Substitutions in an antibody Fv against an HPt domain-containing protein

The starting design was an antibody Fv that lay across the helices of an HPt domain-containing protein from Hyphomicrobiales. All structures and outcomes described here were computed rather than measured, and real binding may differ.

Target sequence: MALPQQASMAFALPGGETSKPSRKRPIDLVHLTRETFGNRALETEILSLFSRQICTIVDRLGQANVDERVRLAKSLKGSARAVGAFRVADIAESIEQSPGNAKLVNELRPEIIDVRDYIAAITR

Starting design: VH: QVQLVQSGAEVKKPGSSVKVSCKASGYTFTNYAINWVRQAPGQGLEYLGIIIPENGNTNYNEKFKGRVTITADKSTSTAYMELSSLRSEDTAVYYCARNHPLKAFAWLAFGVWGQGTMVTVSS VL: DVVMTQSPLSLPVTLGQPASISCRSSQSLLGSNGNDYLYWFQQRPGQSPRRLIYQALFQYSGVPDRFSGSGSGTDFTLKISRVEAEDVGVYYCMQNYQLPLTFGQGTKLEIK

Co-folded model of the target and the binder:
Amino acid sequence: MALPQQASMAFALPGGETSKPSRKRPIDLVHLTRETFGNRALETEILSLFSRQICTIVDRLGQANVDERVRLAKSLKGSARAVGAFRVADIAESIEQSPGNAKLVNELRPEIIDVRDYIAAITR
Amino acid sequence: QVQLVQSGAEVKKPGSSVKVSCKASGYTFTNYAINWVRQAPGQGLEYLGIIIPENGNTNYNEKFKGRVTITADKSTSTAYMELSSLRSEDTAVYYCARNHPLKAFAWLAFGVWGQGTMVTVSS
Amino acid sequence: DVVMTQSPLSLPVTLGQPASISCRSSQSLLGSNGNDYLYWFQQRPGQSPRRLIYQALFQYSGVPDRFSGSGSGTDFTLKISRVEAEDVGVYYCMQNYQLPLTFGQGTKLEIK
């Protein structure tokens, strides 16, 4: 889903995507490199921010009502897709569609650990 | 190292114009946008506008439209902000700031700021 | 234009104590993607502004955990759990929902 122009005023260049998302790794680095045009400093910044962001979202999901869960799940889905964390994005989409299902939040936790461990390993 | 280095302080008469430069280094200039923001002494921040150096597209705060012109020179990796018909109220520190280039990562806005350029307008 | 209103405008705090800053927008900043386009900046004396919080909730790189954001729609809060001497400065909220980008008036945090 594209953001409406009036809903987002930050100027950004279009990202190009020409390959299928991969779920083999916690983050599809081919995707991220394409979205950032190979800018390594930007990739590192994005990964660092995403690593911290997903912890914040999980903590808030544990305390969220249904409306908040939908909002947080949408936010997580968008950020995860942008960085190439497609397994996380899939779980976020499921939470968005079934915000009352606590099992889905529990499924997210081990994937968050995998993602954070992976990010730490590749940005060392 | 990513840097935005602005031109030096200026003292101007009412009715004249000022052109502030913002030279980028440490990154690919055309991959990012440049915002301009000002801050009058003892006051808050005020948005002027933005340029996308890749294609020259701009958007200006309506308050300043007609008086502000933002440009970019790709060959020198430099953005410029020109404010015309200066008034004493235009006395401020003028900042450039880099925006993230991608729609999907728009949440990274204002990541790098210039050091600021003091423009003083006095009779 | 979206009007951003901060309170308080002046906030004296004892070292080690919490601080809370409110920001209210004249219209909802919540996008259809679930993100609030609300940002917090810190400006220390004599320095350029520095990013603190994006999308109402999330810390930028290098921002200590004692800074947290909350809220959605039109009402937002920045909290500092334990104020340190280095936190002195002016804090601004900003909306990036629509152009022109607009800032709150600023909240000056001082140590008592």

Residues are numbered sequentially along each chain, not by an antibody scheme. Heavy CDR-H2 met target Phe11 and Leu13 near the N-terminus, while CDR-H3 covered a largely hydrophobic surface including target Phe37, Leu42, Ile46 and Leu49. The light chain faced more polar ground, with its framework residues Arg51 and Asp65 forming salt bridges to target Glu45 and Arg52, respectively.

In the first step, the binder bearing heavy Pro101Glu and Phe105Asn was predicted to bind far worse than the start. The proline had rested against target Leu13, and the phenylalanine against Glu35, Ile46 and Ala82. The variant could not be placed reliably, perhaps because polar side chains suited this mostly nonpolar surface poorly.

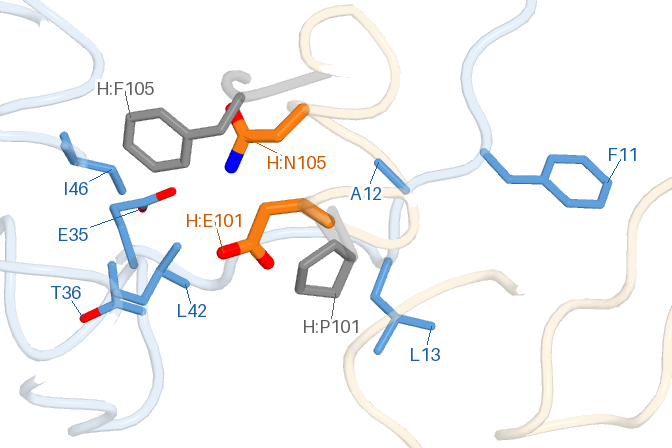
Heavy Pro101Glu and Phe105Asn are laid onto the earlier pose, with old side chains gray, new ones orange and target residues, including Leu13, Glu35 and Ile46, blue. Each close-up shows one of several predicted models, with close polar atoms joined by dashes; the description keeps to bonds found in a majority of the models.

Heavy Tyr32Trp with light Leu30Val had an unfavorable predicted effect on binding. Tryptophan exchanged the tyrosine's hydrogen bond to target Asn39 for packing against Leu42, and the shorter valine lost the leucine's contact with target Arg71. The pose shifted, and light Tyr60 lost its backbone hydrogen bond to target Arg52.

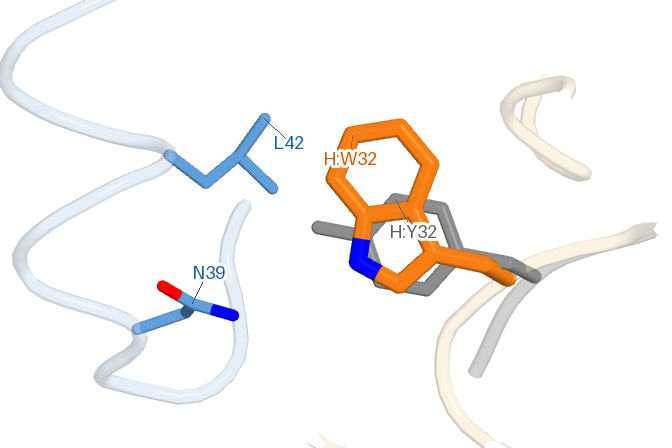
Heavy Tyr32Trp is shown with target Asn39 and Leu42.

Heavy Ala33Phe with light Leu30Glu seemed to hurt modelled binding greatly, leaving no dependable pose. Ala33 had only grazed target Phe11, and a ring may not have fitted there. Alternatively, glutamate may have been a poor replacement for leucine's packing against target Arg71, despite its complementary charge.

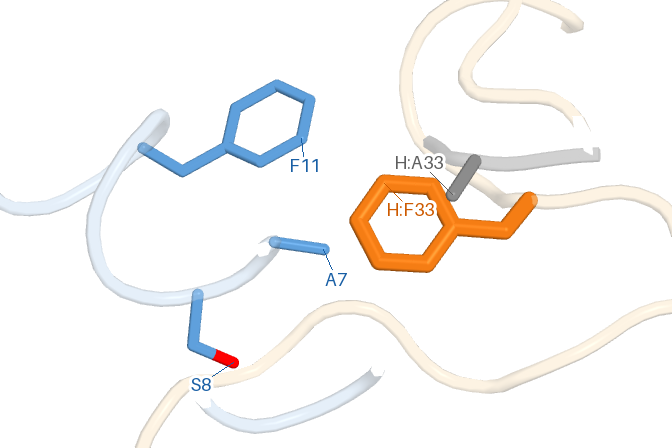
Heavy Ala33Phe is shown with target Ala7, Ser8 and Phe11.

The heavy Leu102Tyr variant's predicted affinity was roughly maintained. Leucine had contacted target Leu13 and Phe37, whereas tyrosine met Phe11 in a shifted pose. New packing of heavy Trp107 against target Val83 and a hydrogen bond from light Tyr54 to the target Leu49 backbone may have compensated. The substitution was not kept.

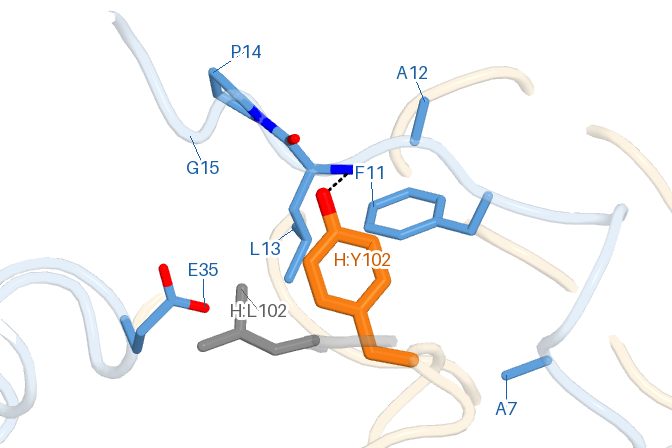
Heavy Leu102Tyr is shown with target Phe11, Leu13 and Glu35.

The binder bearing heavy Trp107Gln and light Gln59Asp was expected to bind far worse than the running best. Trp107 had lain against target Leu49, and Gln59 against target Arg52. No credible pose emerged, so any attraction between aspartate and arginine apparently failed to offset the changes in packing.

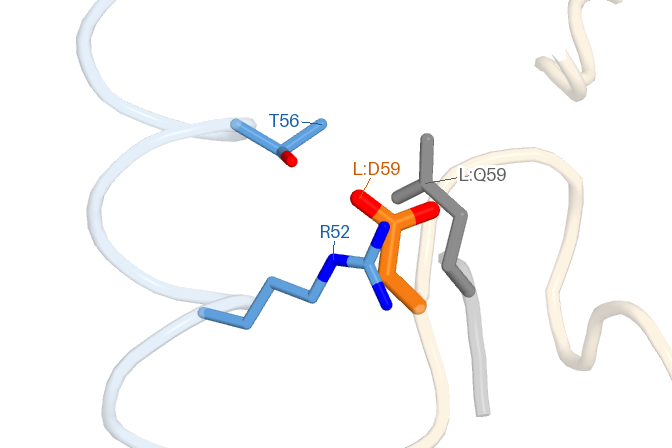
Light Gln59Asp is laid onto the earlier pose beside target Arg52 and Thr56.

The computed effect of light Asn33Asp with light Phe58Asn was strongly unfavorable. Asn33 had merely brushed target Lys74 and Ser75, but Phe58 had covered Gln53, Thr56 and Ile57. Losing that ring was a plausible cause, although the variant's placement was uncertain and neither substitution was tested alone.

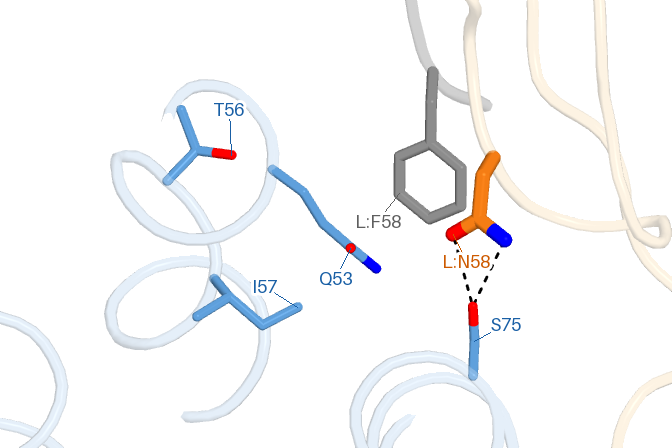
Light Phe58Asn is shown with target Gln53, Thr56 and Ile57.

Heavy Asn31Arg with heavy Asn57Arg seemed to help predicted binding, and both were carried forward in a new running best. Their own contacts did not explain the gain: Arg31 only skimmed target Leu13 and Phe37, and Arg57 had no stable partner. The pose moved, bringing heavy Ile50, Ile52 and Asn59 against target Met9, while heavy Leu102 left target Leu13 and light Tyr60 left target Leu49.

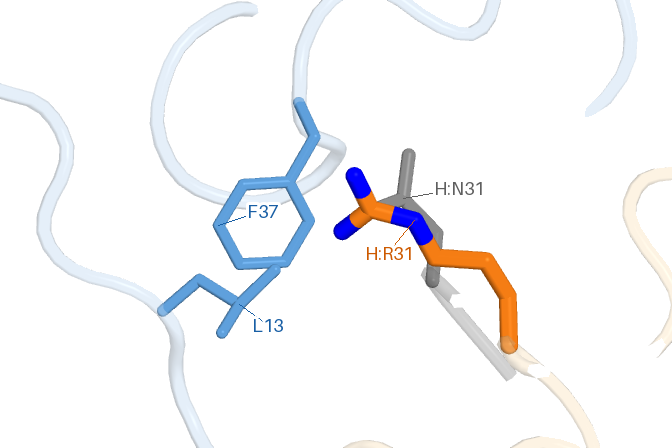
Heavy Asn31Arg is shown with target Leu13 and Phe37.

The light Tyr97Phe variant's computed affinity was about unchanged, and tyrosine was retained. Faint contact with target Pro4 and Gln5 gave way to faint contact with Ala2, suggesting that the hydroxyl contributed little in this pose. Elsewhere, heavy Leu108 gained target Leu49 as some heavy-chain packing at target Ala7 and Met9 lapsed.

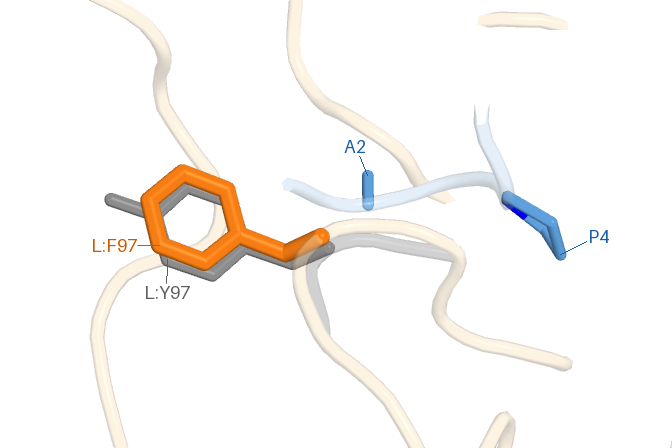
Light Tyr97Phe is shown with target Ala2 and Pro4.

With light Ser32Arg and Gly34Arg, the binder was predicted to hold the target far less well than the running best did. Both small residues had sat near target Lys74, and Gly34 also near Arg71. Bulky cations could have brought crowding and repulsion here, though there was no trustworthy pose to confirm it.

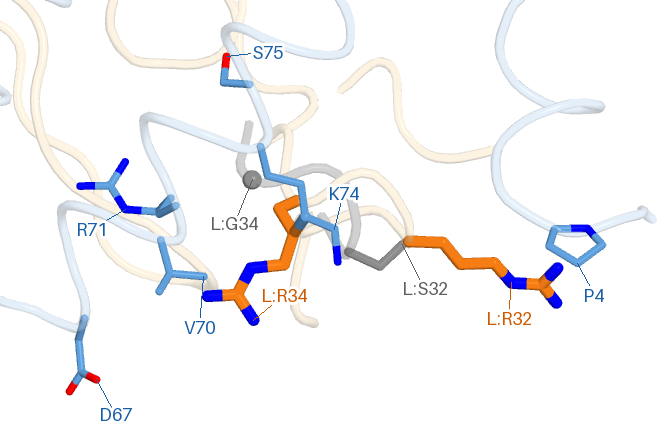
Light Ser32Arg and Gly34Arg are shown with target Arg71, Lys74 and Ser75.

In the next step, heavy Lys103Leu had an unfavorable effect on modelled binding. Lysine had leaned on target Ala7, whereas leucine made no lasting contact. The pose shifted and heavy Ile50, Ile52 and Asn59 left target Met9. Gains elsewhere, including a hydrogen bond from light Ser61 to target Ser48, apparently did not compensate.

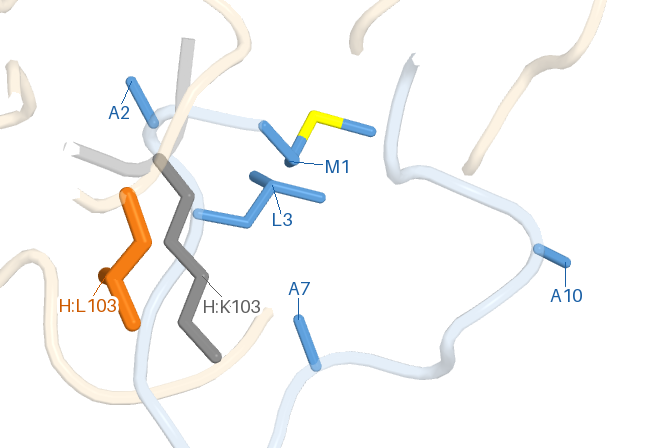
Heavy Lys103Leu is shown with target Leu3, Ala7 and Ala10.

Light Leu57Thr appeared to damage predicted binding severely. Leucine had packed against target Arg60, and threonine hydrogen-bonded to it instead, while the pose moved and heavy-chain packing at target Met9 was again lost. Polar bonds must compete with water, and here they may have been worth less than nonpolar contact with the arginine.

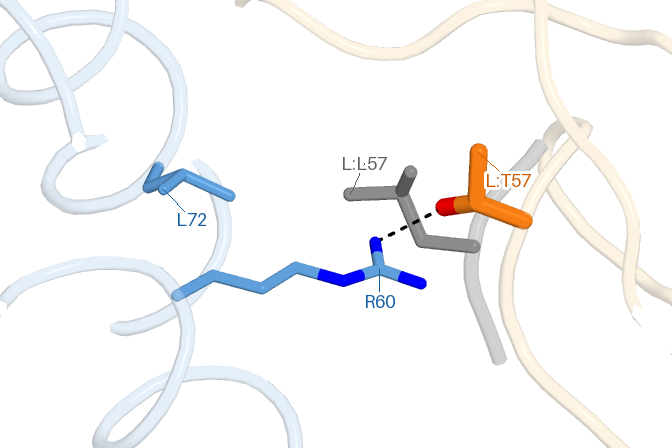
Light Leu57Thr is shown with target Arg60 and Leu72.

The heavy Lys103Met variant's predicted affinity decreased sharply. Packing against target Ala7 became a glancing contact with Met9, too small a change to explain so large a fall. Methionine, like leucine, removed the positive charge, which suggested that charge mattered here.

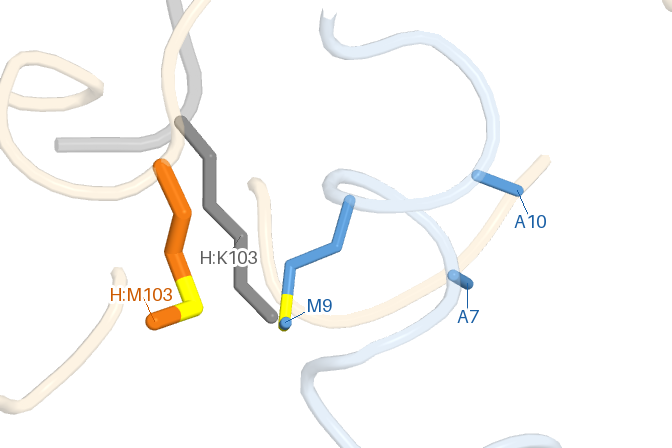
Heavy Lys103Met is shown with target Ala7, Met9 and Ala10.

The binder bearing heavy Arg31Asn and Trp107Glu was modelled as binding far worse than the running best, and had no well-defined pose. The reversion removed an arginine in slight contact with target Leu13 and Phe37, while glutamate put a charge where tryptophan had met hydrophobic Leu49. The start had tolerated Asn31, making glutamate the likelier cause, but this step did not isolate it.

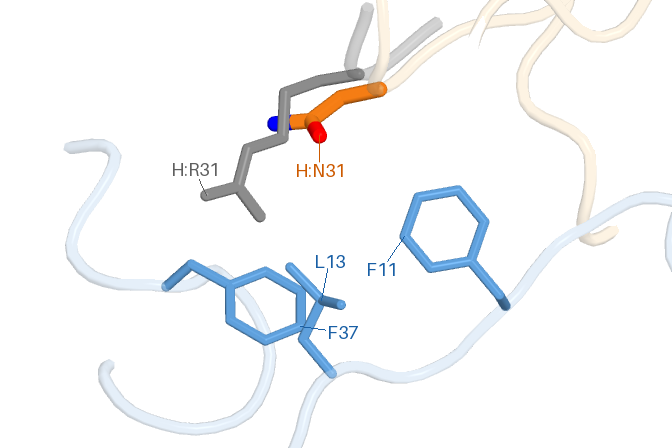
Heavy Arg31Asn is laid onto the earlier pose beside target Phe11, Leu13 and Phe37.

Heavy Ile52Arg had a favorable predicted effect and was carried into the running best. Isoleucine had contacted target Met9, whereas arginine lay against Phe11, joined by heavy Ile50 and Asn59 as the pose shifted. Heavy Lys103 left target Ala7, and heavy Pro101 gained a main-chain hydrogen bond with target Leu13. Arginine can stack on aromatic rings, which may have helped seat the target's N-terminal segment.

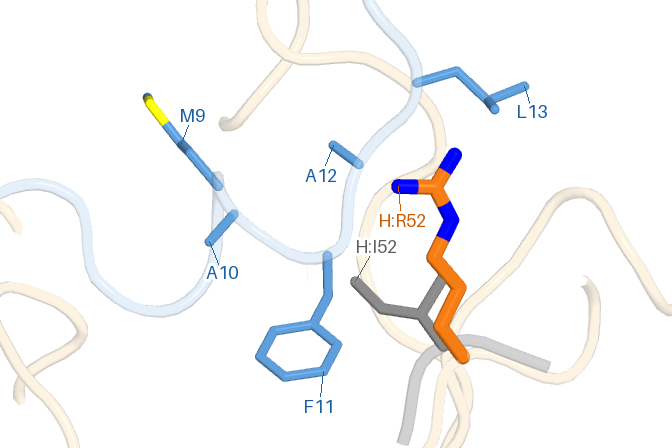
Heavy Ile52Arg is shown with target Met9, Phe11 and Leu13.

Light Asn35Gln with light Gln59Tyr seemed to hurt computed binding. Gln35 stayed against target Ser75, bonding to its backbone and also to Ser79, while Tyr59 preserved packing against target Arg52. Heavy Trp107 even gained hydrophobic contacts. However, light Tyr60 and Val63 lost backbone hydrogen bonds to target Arg52, as did heavy Lys103 to target Leu13, and these losses may have outweighed the gains.

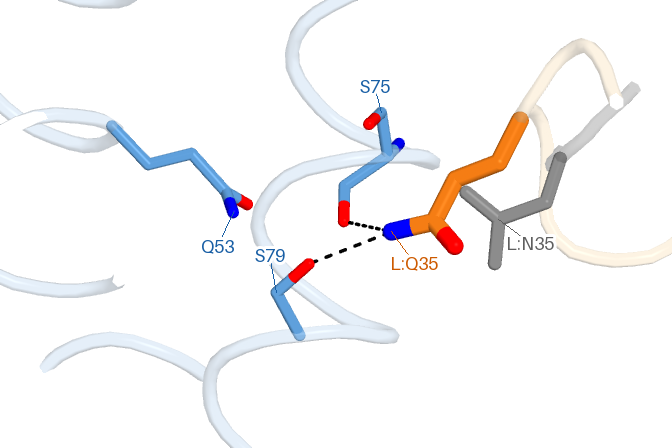
Light Asn35Gln is shown with target Gln53, Ser75 and Ser79.

With heavy His100Glu and light Phe58Asn, expected affinity decreased greatly. His100 had rested on target Ser8, and Phe58 across Gln53, Thr56 and Ile57. As in the earlier step containing Phe58Asn, no reliable complex resulted, which strengthened the case for the ring without proving it.

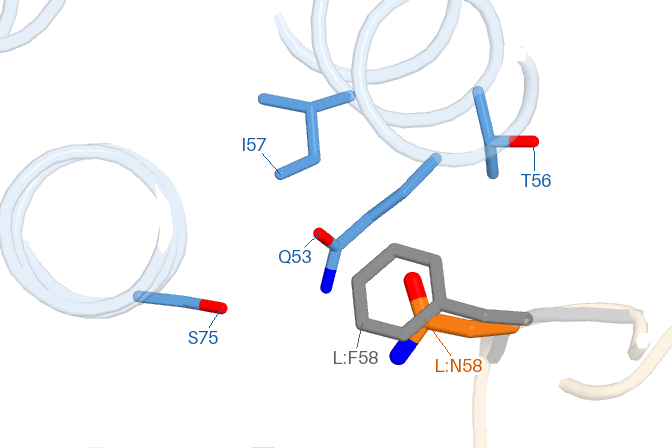
Light Phe58Asn is laid onto the earlier pose beside target Gln53, Thr56 and Ile57.

The binder bearing heavy Lys103Arg was predicted to bind about as well as the running best, and was not adopted. Arginine kept lysine's packing against target Met9 and its main-chain bond with Leu13. It added hydrogen bonds to the target Met9 and Ala12 backbones and packing from Ala12 to Pro14, while heavy Arg31 lost target Leu13. Positive charge thus seemed more important here than extra contact.

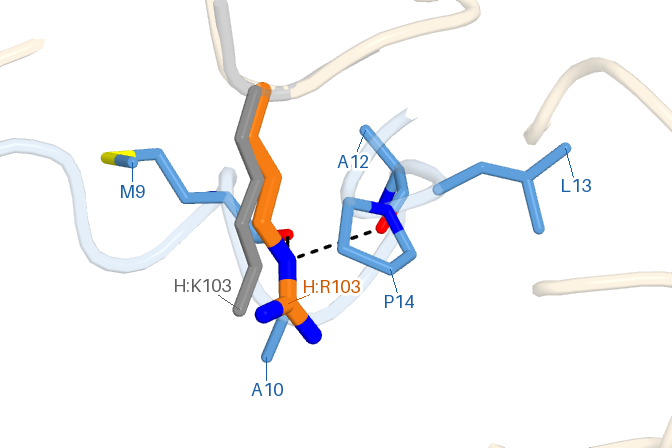
Heavy Lys103Arg is shown with target Met9, Ala12, Leu13 and Pro14.

The best design overall carried heavy Asn31Arg, Ile52Arg and Asn57Arg with an unchanged light chain. It was predicted to bind far better than the start, through a confidently modelled interface.

Final design: VH: QVQLVQSGAEVKKPGSSVKVSCKASGYTFTRYAINWVRQAPGQGLEYLGIIRPENGRTNYNEKFKGRVTITADKSTSTAYMELSSLRSEDTAVYYCARNHPLKAFAWLAFGVWGQGTMVTVSS VL: DVVMTQSPLSLPVTLGQPASISCRSSQSLLGSNGNDYLYWFQQRPGQSPRRLIYQALFQYSGVPDRFSGSGSGTDFTLKISRVEAEDVGVYYCMQNYQLPLTFGQGTKLEIK

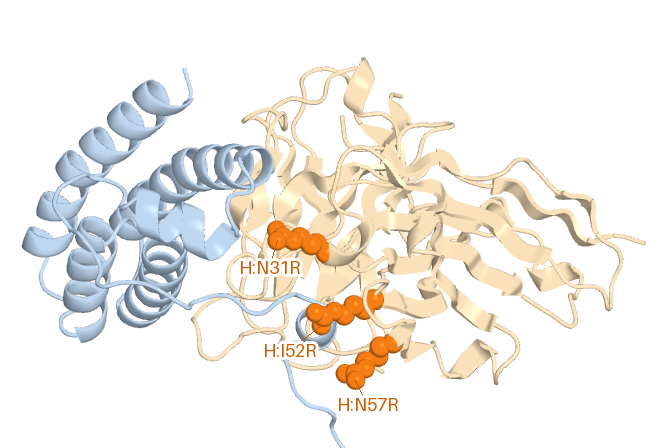
The final complex is shown with the target pale blue, the binder pale orange and the side chains that differ from the start as orange spheres.

Taken together, the predictions favored a binder that held both the target's N-terminal segment and its helical face. On the segment, heavy Ile50, Arg52 and Asn59 gathered around target Phe11, heavy Pro101 and Lys103 paired their backbones with target Leu13, and light Asn96 and Tyr97 hydrogen-bonded along target Gln5 to Ser8. Arginine was preferred to isoleucine at heavy position 52, and lysine or arginine to the uncharged residues tried at 103. The arginines at heavy 31 and 57 were supported only as a pair.

On the helical face, the predictions favored keeping hydrophobic side chains at heavy Leu102, Phe105, Trp107 and Leu108 and at light Leu30, Leu57 and Phe58. The evidence was clearest for Leu57; position 102 also accepted tyrosine, and the rest relied on paired substitutions or contacts alone. The best design also retained the light framework's salt bridges, its backbone bonds to target Arg52 and the bond from light Asn35 to target Ser75. The predictions disfavored polar or acidic replacements for the packing residues, bulky cations near target Arg71 and Lys74, and new contacts gained at the cost of existing backbone hydrogen bonds.